The target is a MOSC domain-containing protein from Burkholderiales.

Target sequence: MAVIRALFVYPVKSCGAIALDRAQLDAKGLPWDRHWMVVDESGRFVSQREIAAMARIVPAFVEHGVRLTMTGADAPLDLSFTPRGNEARVQVTVWKDTFEALDEGDEAAQWFSQALGVAVRLVRFAPDVTRLASKTWTNDEDVPTQFADGFPLLVTSEASLADLNARLAAKGASPVPMSRFRPNIVVDGSDAFDEDFIDTLSIDGSDIVLRFAKPCARCPITTIDQRTGERDAQWPAEPLDTLAVFRADPRVDGGLTFGQNAMVVAGAGERLAVGAQAQWEYRFEE

Starting binder sequence: MLFKQLLRLYDEIIPEGEEPTPETLEEFAKKAEEVGKELGMPDVPAAFYIAQVVKLRAKKEKAKKQ

Computed backbone of the complex, before any changes:
């Protein structure tokens, strides 16, 4: 028996979160998740790995779009849900994927360049482009995503975070909040790291079924405080150093795992809510 | 699913209630690495598969006590 504890979207890749009480789920995940992305002159994505200050760009939904604010910026930036229809098309690269995106225009580019202190542009995911998760991990099913690293959803566990924080406490390090892992869905009611062995999560009162497809290898963004953009002065590599003790996984090239990349296998179009109860199906079940 | 297959294979070679021997672990290891290769994971060592299957079997036993 599981329960949904939190829902988050990150409208701009590598920028701040919006917490949701409920959201309509579709095949690409939660609404507007990673719909926009910051790129350099060559079209390569920019992330907190290069510019930790991206964590401090705070989104909020407004009537027809997303408003972005940052402490120290003179004014907010408003992004519309609806593209203008005449955007320049540009080639962008996310990891090994190269595809077309829509340039958000000079106002957004100027805003981000001033906010981050480097020349960048903002793009949005084009409605006519399909980007799929690796077929190796989806049993050849088509799993669309937008600018996420590889999957439309990341699911993390409160029990797993509690275990990690107990290990941090044992070495005298401060606990880390779940925000370090930037999940879309936070669940509770399992044993620590049970998500390694869960096949599906079925949401009570709906047809929604999620499959846990791939262990999520964590990168140095987890060392960045998502509110301040800073690393801990005493423990600048946590939680990665502690994950290195017990979470290296050869299925993802020795990556340090926390959480599961997930895909929607049923119930697209239905609503997911904080507080919903859910049923796990372990990988040993028929 | 990889781990459903591995658990069934482990149960065939080392049934519940029997202790593993070096010979049965070696048999499982060879077959488990073969499954991994077929699924595009040729470099995953048998020790990882054994550890995961043992944990999965323990989870299955805990679920029976529900």
């Amino acid at each position: 028996m599981a329960v949904i504890r939190a829902l988050f979207v990150y409208p701009v890749k590598s920028c701040g979160a919006i917490a949701l009480d409920r959201a309509q789920l579709d095949a690409k995940g939660l609404p507007w998740d990673r719909h926009w992305m910051v790129v350099d002159e060559s079209g390569r994505f920019v992330s907190q790995r290069e510019i930790a200050a991206m964590a401090r760009i705070v989104p909020a939904f407004v009537e027809h779009g997303v408003r972005l604010t940052m402490t120290g910026a003179d004014a907010p930036l408003d992004l519309s849900f609806t593209p203008r229809g005449n955007e320049a098309r540009v080639q962008v690269t996310v990891w090994k994927d190269t595809f077309e995106a829509l340039d958000e225009g000079d106002e957004a580019a100027q805003w981000f360049s001033q906010a981050l202190g480097v020349a960048v542009r903002l793009v949005r995911f084009a409605p006519d482009v399909t980007r799929l998760a690796s077929k190796t991990w989806t049993n050849d099913e088509d799993v669309p995503t937008q600018f996420a690293d590889g999957f439309p959803l990341l699911v993390t566990s409160e029990a797993s975070l509690a275990d990690l924080n107990a290990r941090l406490a044992a070495k005298g390090a401060s606990p880390v909040p779940m925000s370090r892992f930037r999940p879309n869905i936070v669940v509770d009611g399992s044993d620590a790291f049970d998500e390694d062995f869960i096949d599906t999560l079925s949401i009570d009162g709906s047809d929604i079924v999620l499959r846990f497809a791939k262990p999520c290898a964590r990168c140095p963004i987890t060392t960045i405080d998502q509110r301040t953009g800073e690393r801990d002065a005493q423990w600048p590599a946590e939680p990665l150093d502690t994950l290195a003790v017990f979470r290296a996984d050869p299925r993802v090239d020795g990556g340090l795992t926390f959480g599961q990349n997930a895909m929607v296998v049923a119930g697209a179009g239905e609503r997911l809510a904080v507080g919903a109860q859910a049923q796990w199906e372990y990988r040993f079940e028929e | 699913m990889l781990f459903k297959q591995l658990l069934r294979l482990y149960d065939e070679i080392i049934p519940e209630g029997e202790e593993p021997t070096p010979e049965t672990l070696e048999e499982f290891a060879k077959k488990a690495e073969e499954v991994g290769k077929e699924l595009g994971m040729p470099d995953v060592p048998a020790a990882f598969y054994i550890a995961q299957v043992v944990k999965l079997r323990a989870k299955k036993e805990k679920a029976k006590k529900q």

All structures and binding outcomes described here are computational predictions, and none comes from an experiment.

R8F + M41R + K60E in the binder is expected to lower affinity for the target. In the starting design, binder R8 forms a salt bridge with target E286, M41 rests against target W137 and R251, and K60 lies on target F284. The variant cannot be placed reliably on the target, but it plausibly suffers from losing the salt bridge and putting a positive charge beside R251. The starting sequence remains the working design.

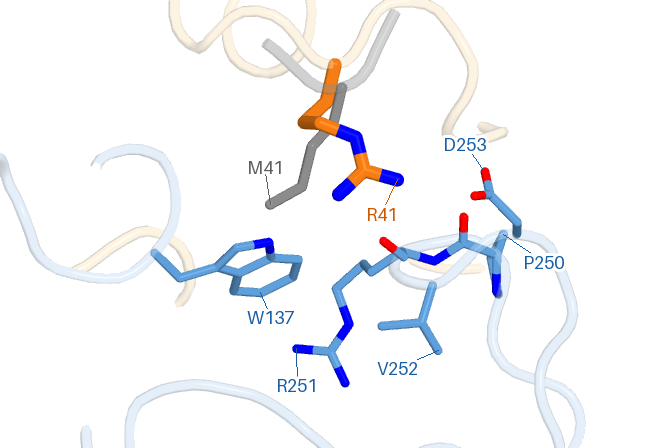
M41R is overlaid on the earlier pose, with the old side chain gray, the new one orange, and target W137, P250, R251, V252 and D253 blue. The close-ups each come from a single predicted structure, whose polar contacts are dashed; only those that persist from model to model count as bonds in the text.

For binding to the target, M41W + V44L + L56H is predicted to be harmful. Binder loop residues M41 and V44 both meet target R251, while L56, in helix 3, contacts target F197 and F284. No dependable arrangement emerges for the variant. Larger side chains may crowd the loop, and polar histidine may suit the phenylalanines less well than leucine.

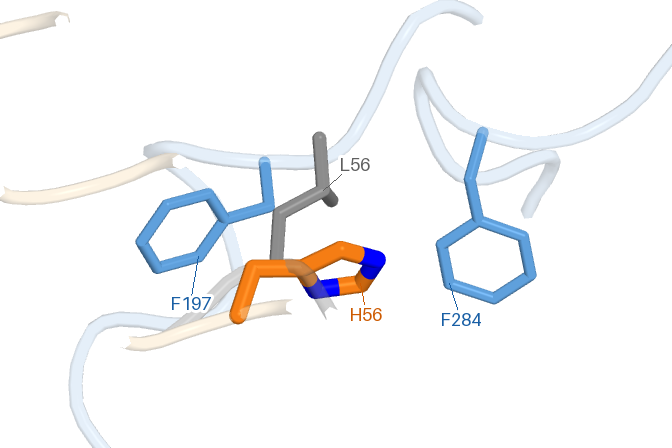
L56H is overlaid on the earlier pose beside target F197 and F284.

When V44Y + K59H is introduced into the working design, predicted binding declines. Binder V44 sits against target P250 and R251, and K59, in helix 3, forms salt bridges with target D191 and D194. The new contacts are uncertain, although a shorter, mostly neutral histidine would be a poor partner for those aspartates. The bulky tyrosine could also be responsible.

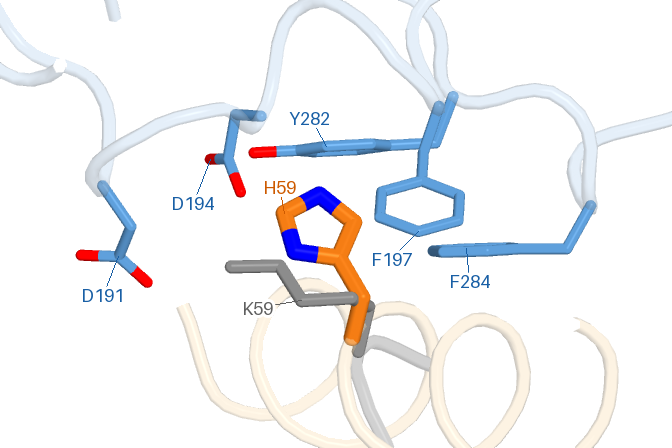
K59H is overlaid on the earlier pose near target D191, D194, F197, Y282 and F284.

The predicted change in binding for L39M + Q52Y is a large increase. In binder helix 3, Q52 lies against target F197. Tyrosine keeps that contact, reaches target D196 and forms a hydrogen bond to its backbone. Binder position 39, in helix 2, only grazes target T136 with either side chain, so the tyrosine is the likelier cause, though it is not tested alone. Elsewhere, binder L56 gains contact with target R283, and K59 loses its salt bridge to target D191. This variant becomes the working design.

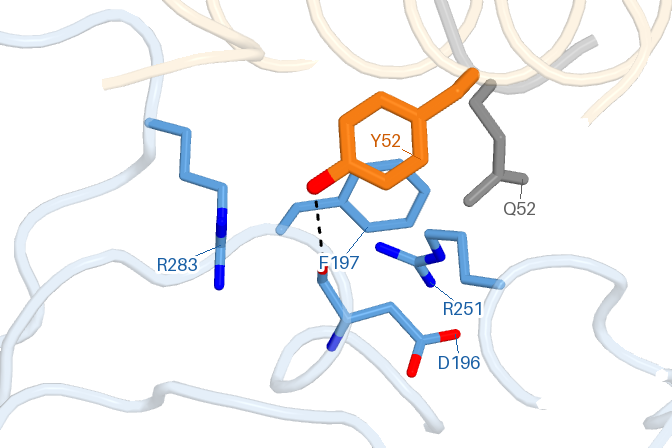
Q52Y is shown with target D196, F197, R251 and R283.

The F3Q + Y52E variant, set against the working design, is predicted to be a weaker binder. In binder helix 1, F3 contacts target R251 and R283. Glutamine leaves R251 but forms hydrogen bonds to R283 and the target D196 backbone. Binder E52 gains a salt bridge with R251 while giving up the tyrosine's contacts with target D196 and F197. Binder K59 also moves from target F197 to F284 and regains D191. The new polar contacts apparently fail to repay the loss of the aromatic side chains.

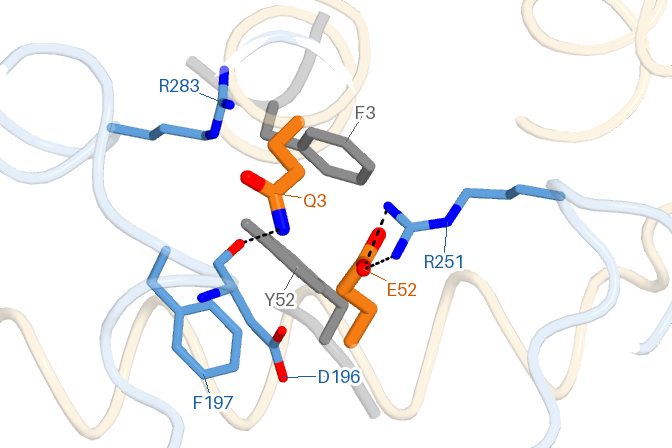
F3Q + Y52E is shown with target D196, F197, R251 and R283.

Introducing M41Q + Y52F into the binder greatly decreases its computed affinity. Binder F52 still lies against target D196 and F197, but without a hydroxyl it cannot make the backbone hydrogen bond. Binder Q41 only brushes target W137 and R251, where methionine fits closely. The result suggests that the hydroxyl matters, although the looser loop contact may share the blame.

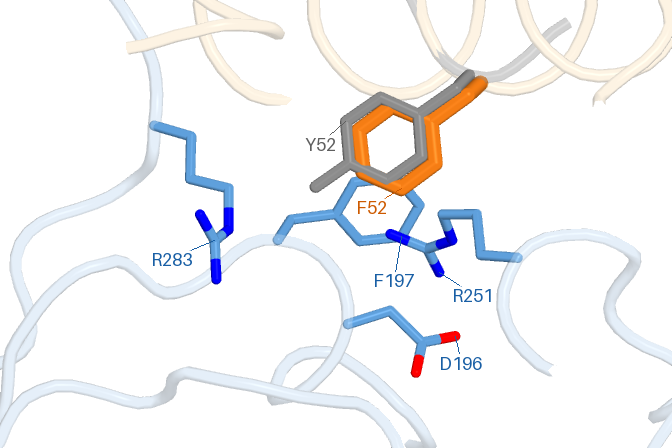
Y52F is shown with target D196, F197, R251 and R283.

Q5E + D11S + A51E in the binder is expected to raise affinity. Binder A51, in helix 3, has no lasting target contact, whereas the longer, acidic glutamate forms a salt bridge with target R167 and lies against target F246. Positions 5 and 11, in helix 1, make no persistent contact before or after. The binder also shifts: its M41 leaves target W137 and R251 to join its P42 on target P250, its K4 meets target E286, and its L7 leaves target F284. The salt bridge is an attractive explanation, but cannot be separated from these other changes. All three replacements enter the working design.

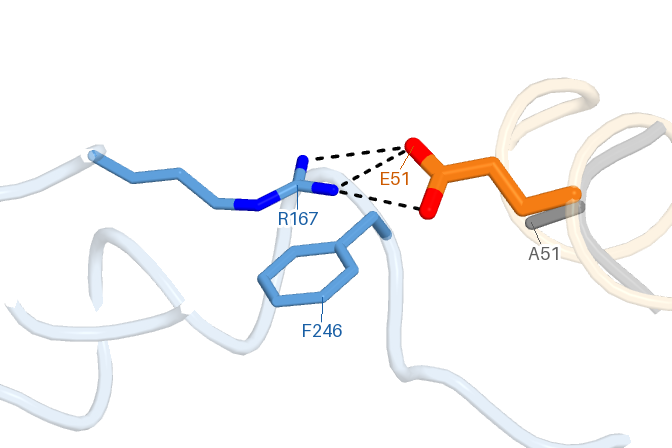
A51E is shown with target R167 and F246, the old binder overlaid on the new pose.

For binding, E51M + K60Y is predicted to be very harmful. Methionine cannot keep the salt bridge between binder E51 and target R167, and tyrosine puts a broad ring where binder K60 meets target F284. The lost charge is a reasonable suspect, but the modelled complex is too uncertain to confirm it.

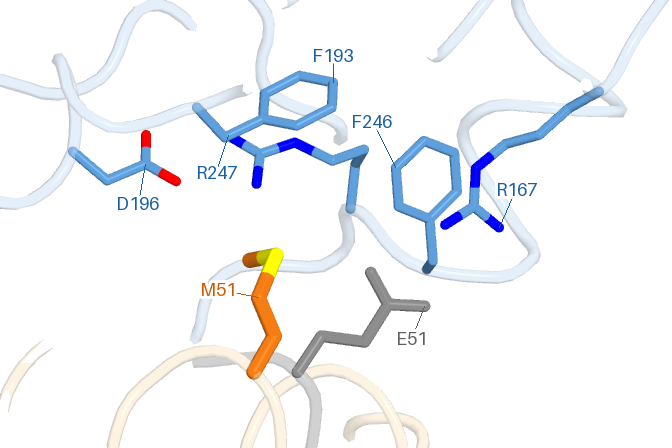
E51M is shown with target R167, F193, D196, F246 and R247.

When K4R + F48Y + L56V is introduced, predicted binding declines sharply. In the working design, K4 touches target E286, F48 of helix 3 lies along target residues F246 to P250, and L56 meets target F197 and F284. The variant has no trustworthy placement. An added hydroxyl may fit poorly against that target stretch, or valine may be too short to reach the phenylalanines.

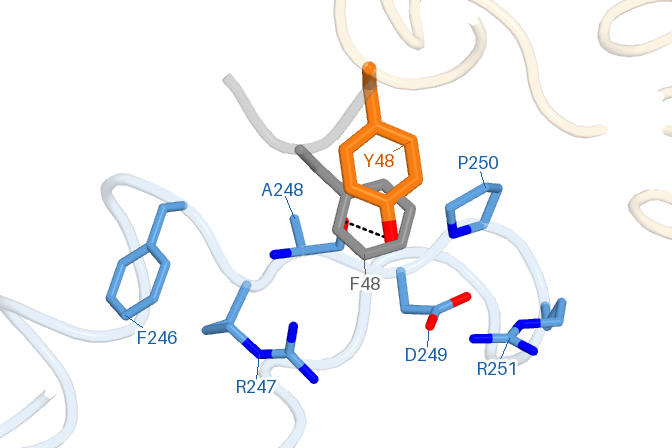
F48Y is shown along target residues F246 to R251.

The computed change in binding for A29G + D43S is an increase. Neither binder position 29, in helix 2, nor loop position 43 holds a stable target contact before or after. Elsewhere, binder K60 gains a salt bridge with target E286, but the contacts do not explain how these replacements help. Both are carried into the working design.

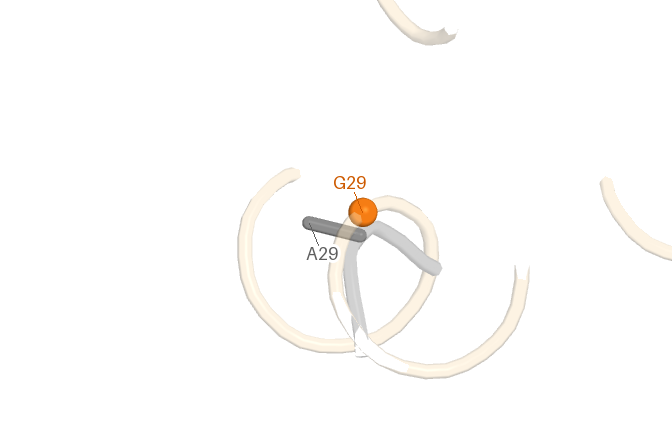
A29G is shown with no target residue near enough to draw.

Compared with the working design, the M1D + V44I + F48A variant is modelled as a weaker binder. Binder position 1 loses its backbone hydrogen bond to target E286, while I44 keeps the valine's contacts with target A248 and P250 and adds G254. Binder A48 retains target F246 and A248 but loses R247, D249 and P250. Binder L2 and F3 take over from P42 and Y49 on target P250, and binder A47 leaves target F246. Removing the ring probably loosens this patch, though its effect is not isolated.

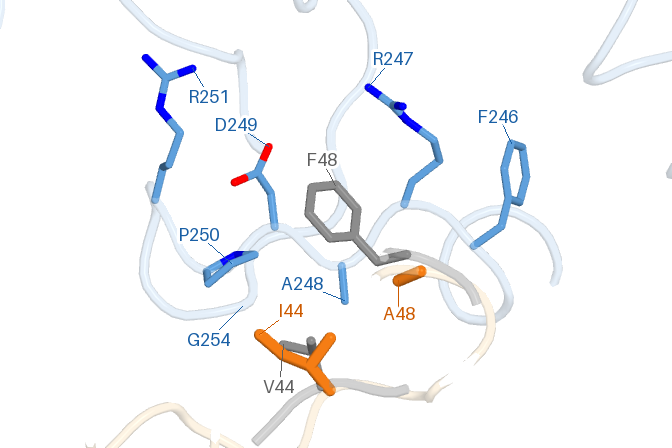
F48A + V44I is shown with target residues F246 to R251 and G254.

Introducing A47G + K60R leaves predicted affinity about unchanged. In binder helix 3, A47 rests on target F246, whereas glycine only skims V245 and F246. Binder R60 keeps the lysine's contact with target F284 but lacks its salt bridge to E286. Both the methyl contact and that bridge therefore seem dispensable, and the working design stays as it is.

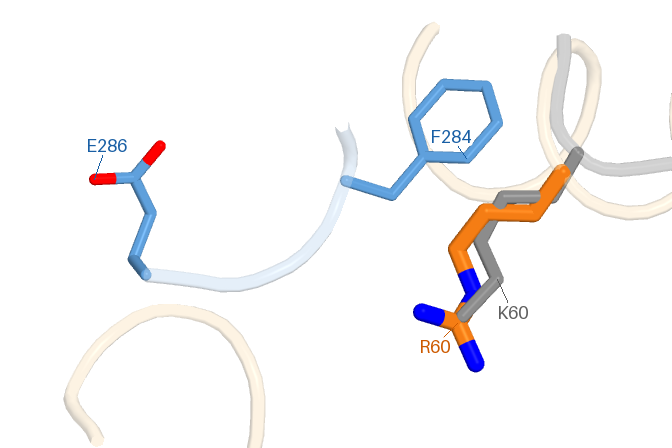
K60R is shown with target F284 and E286.

K55V + L56I + K60Y in the binder is expected to lower affinity greatly. Binder K55 and L56 cover target F197, L56 and K60 contact target F284, and K60 pairs with target E286. The variant's own contacts cannot be assigned reliably. Valine and isoleucine branch close to the backbone, which may weaken helix 3 and spoil its fit to the rings. K60Y again appears in a large loss, but never alone.

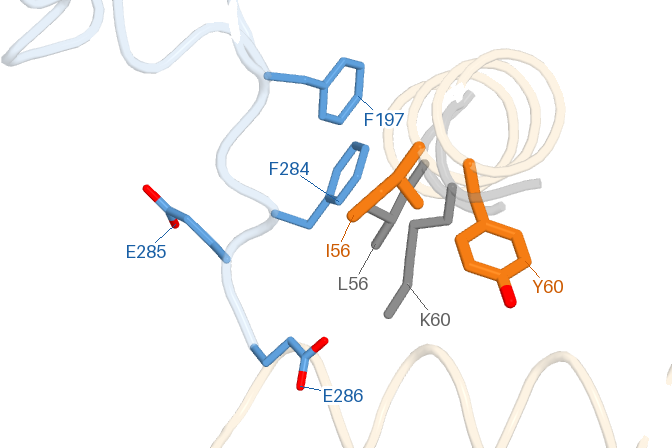
L56I + K60Y is overlaid on the earlier pose near target F197, F284, E285 and E286.

For binding, F3Y + E51D is predicted to be strongly detrimental. Binder Y3 keeps contact with target R251 and exchanges target E285 for E286. Binder D51 preserves the glutamate's charge yet loses its hold on target R167 and F246, and the bridge from binder K60 to target E286 also disappears. Aspartate is one methylene shorter, which suggests that position 51 needs reach as well as charge.

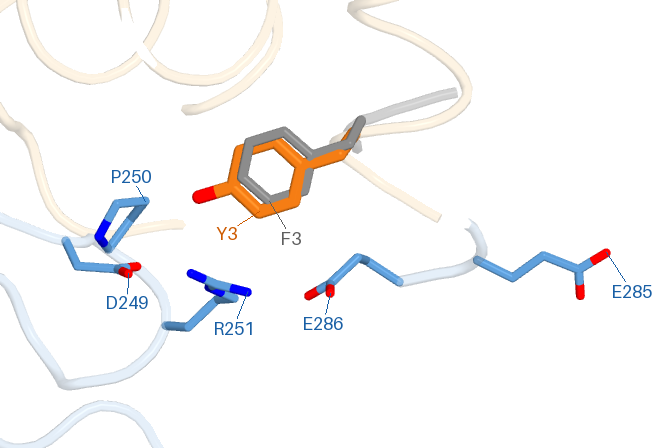
F3Y is shown with target D249, P250, R251, E285 and E286.

The best design overall carries Q5E + D11S + A29G + L39M + D43S + A51E + Q52Y. It is predicted to bind far better than the starting design, with a confidently modelled interface.

Final binder sequence: MLFKELLRLYSEIIPEGEEPTPETLEEFGKKAEEVGKEMGMPSVPAAFYIEYVVKLRAKKEKAKKQ

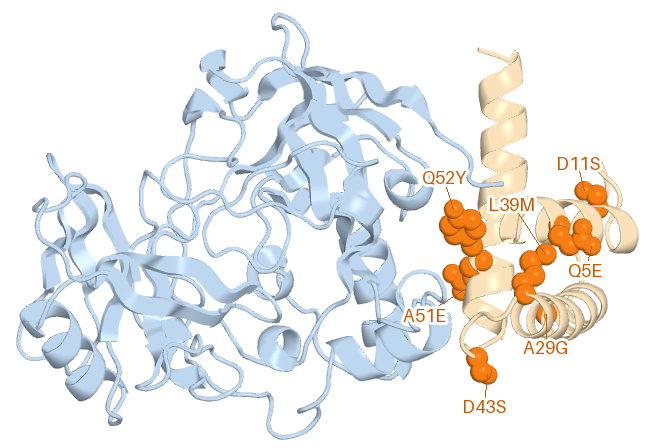
The final complex has the target in pale blue and the binder in pale orange, with side chains that differ from the start as orange spheres.

The predictions favor a binder whose helix 3 carries most of the interface. They point to phenylalanine at 48 along target F246 to P250, and glutamate at 51 to reach target R167. At 52 they favor tyrosine, which combines a ring against target F197 with a hydrogen bond, made to target R251 in the final model. Binder K55, L56, K59 and K60 lay aliphatic chains over target F197 and F284, with K59 also pairing with target D191 and D194, while arginine appears acceptable at 60. Binder F3 against target R251, and M41 and V44 against target P250, add nonpolar support.

Because the replacements come in groups, the cautions are inferences. The predictions disfavor shortening or neutralizing binder E51, removing the ring or hydroxyl of Y52, and shrinking or hydroxylating F48. They also argue against bulkier or more polar residues at 41 and 44, β-branched residues at 55 and 56, histidine at 56 or 59, and glutamate or tyrosine at 60.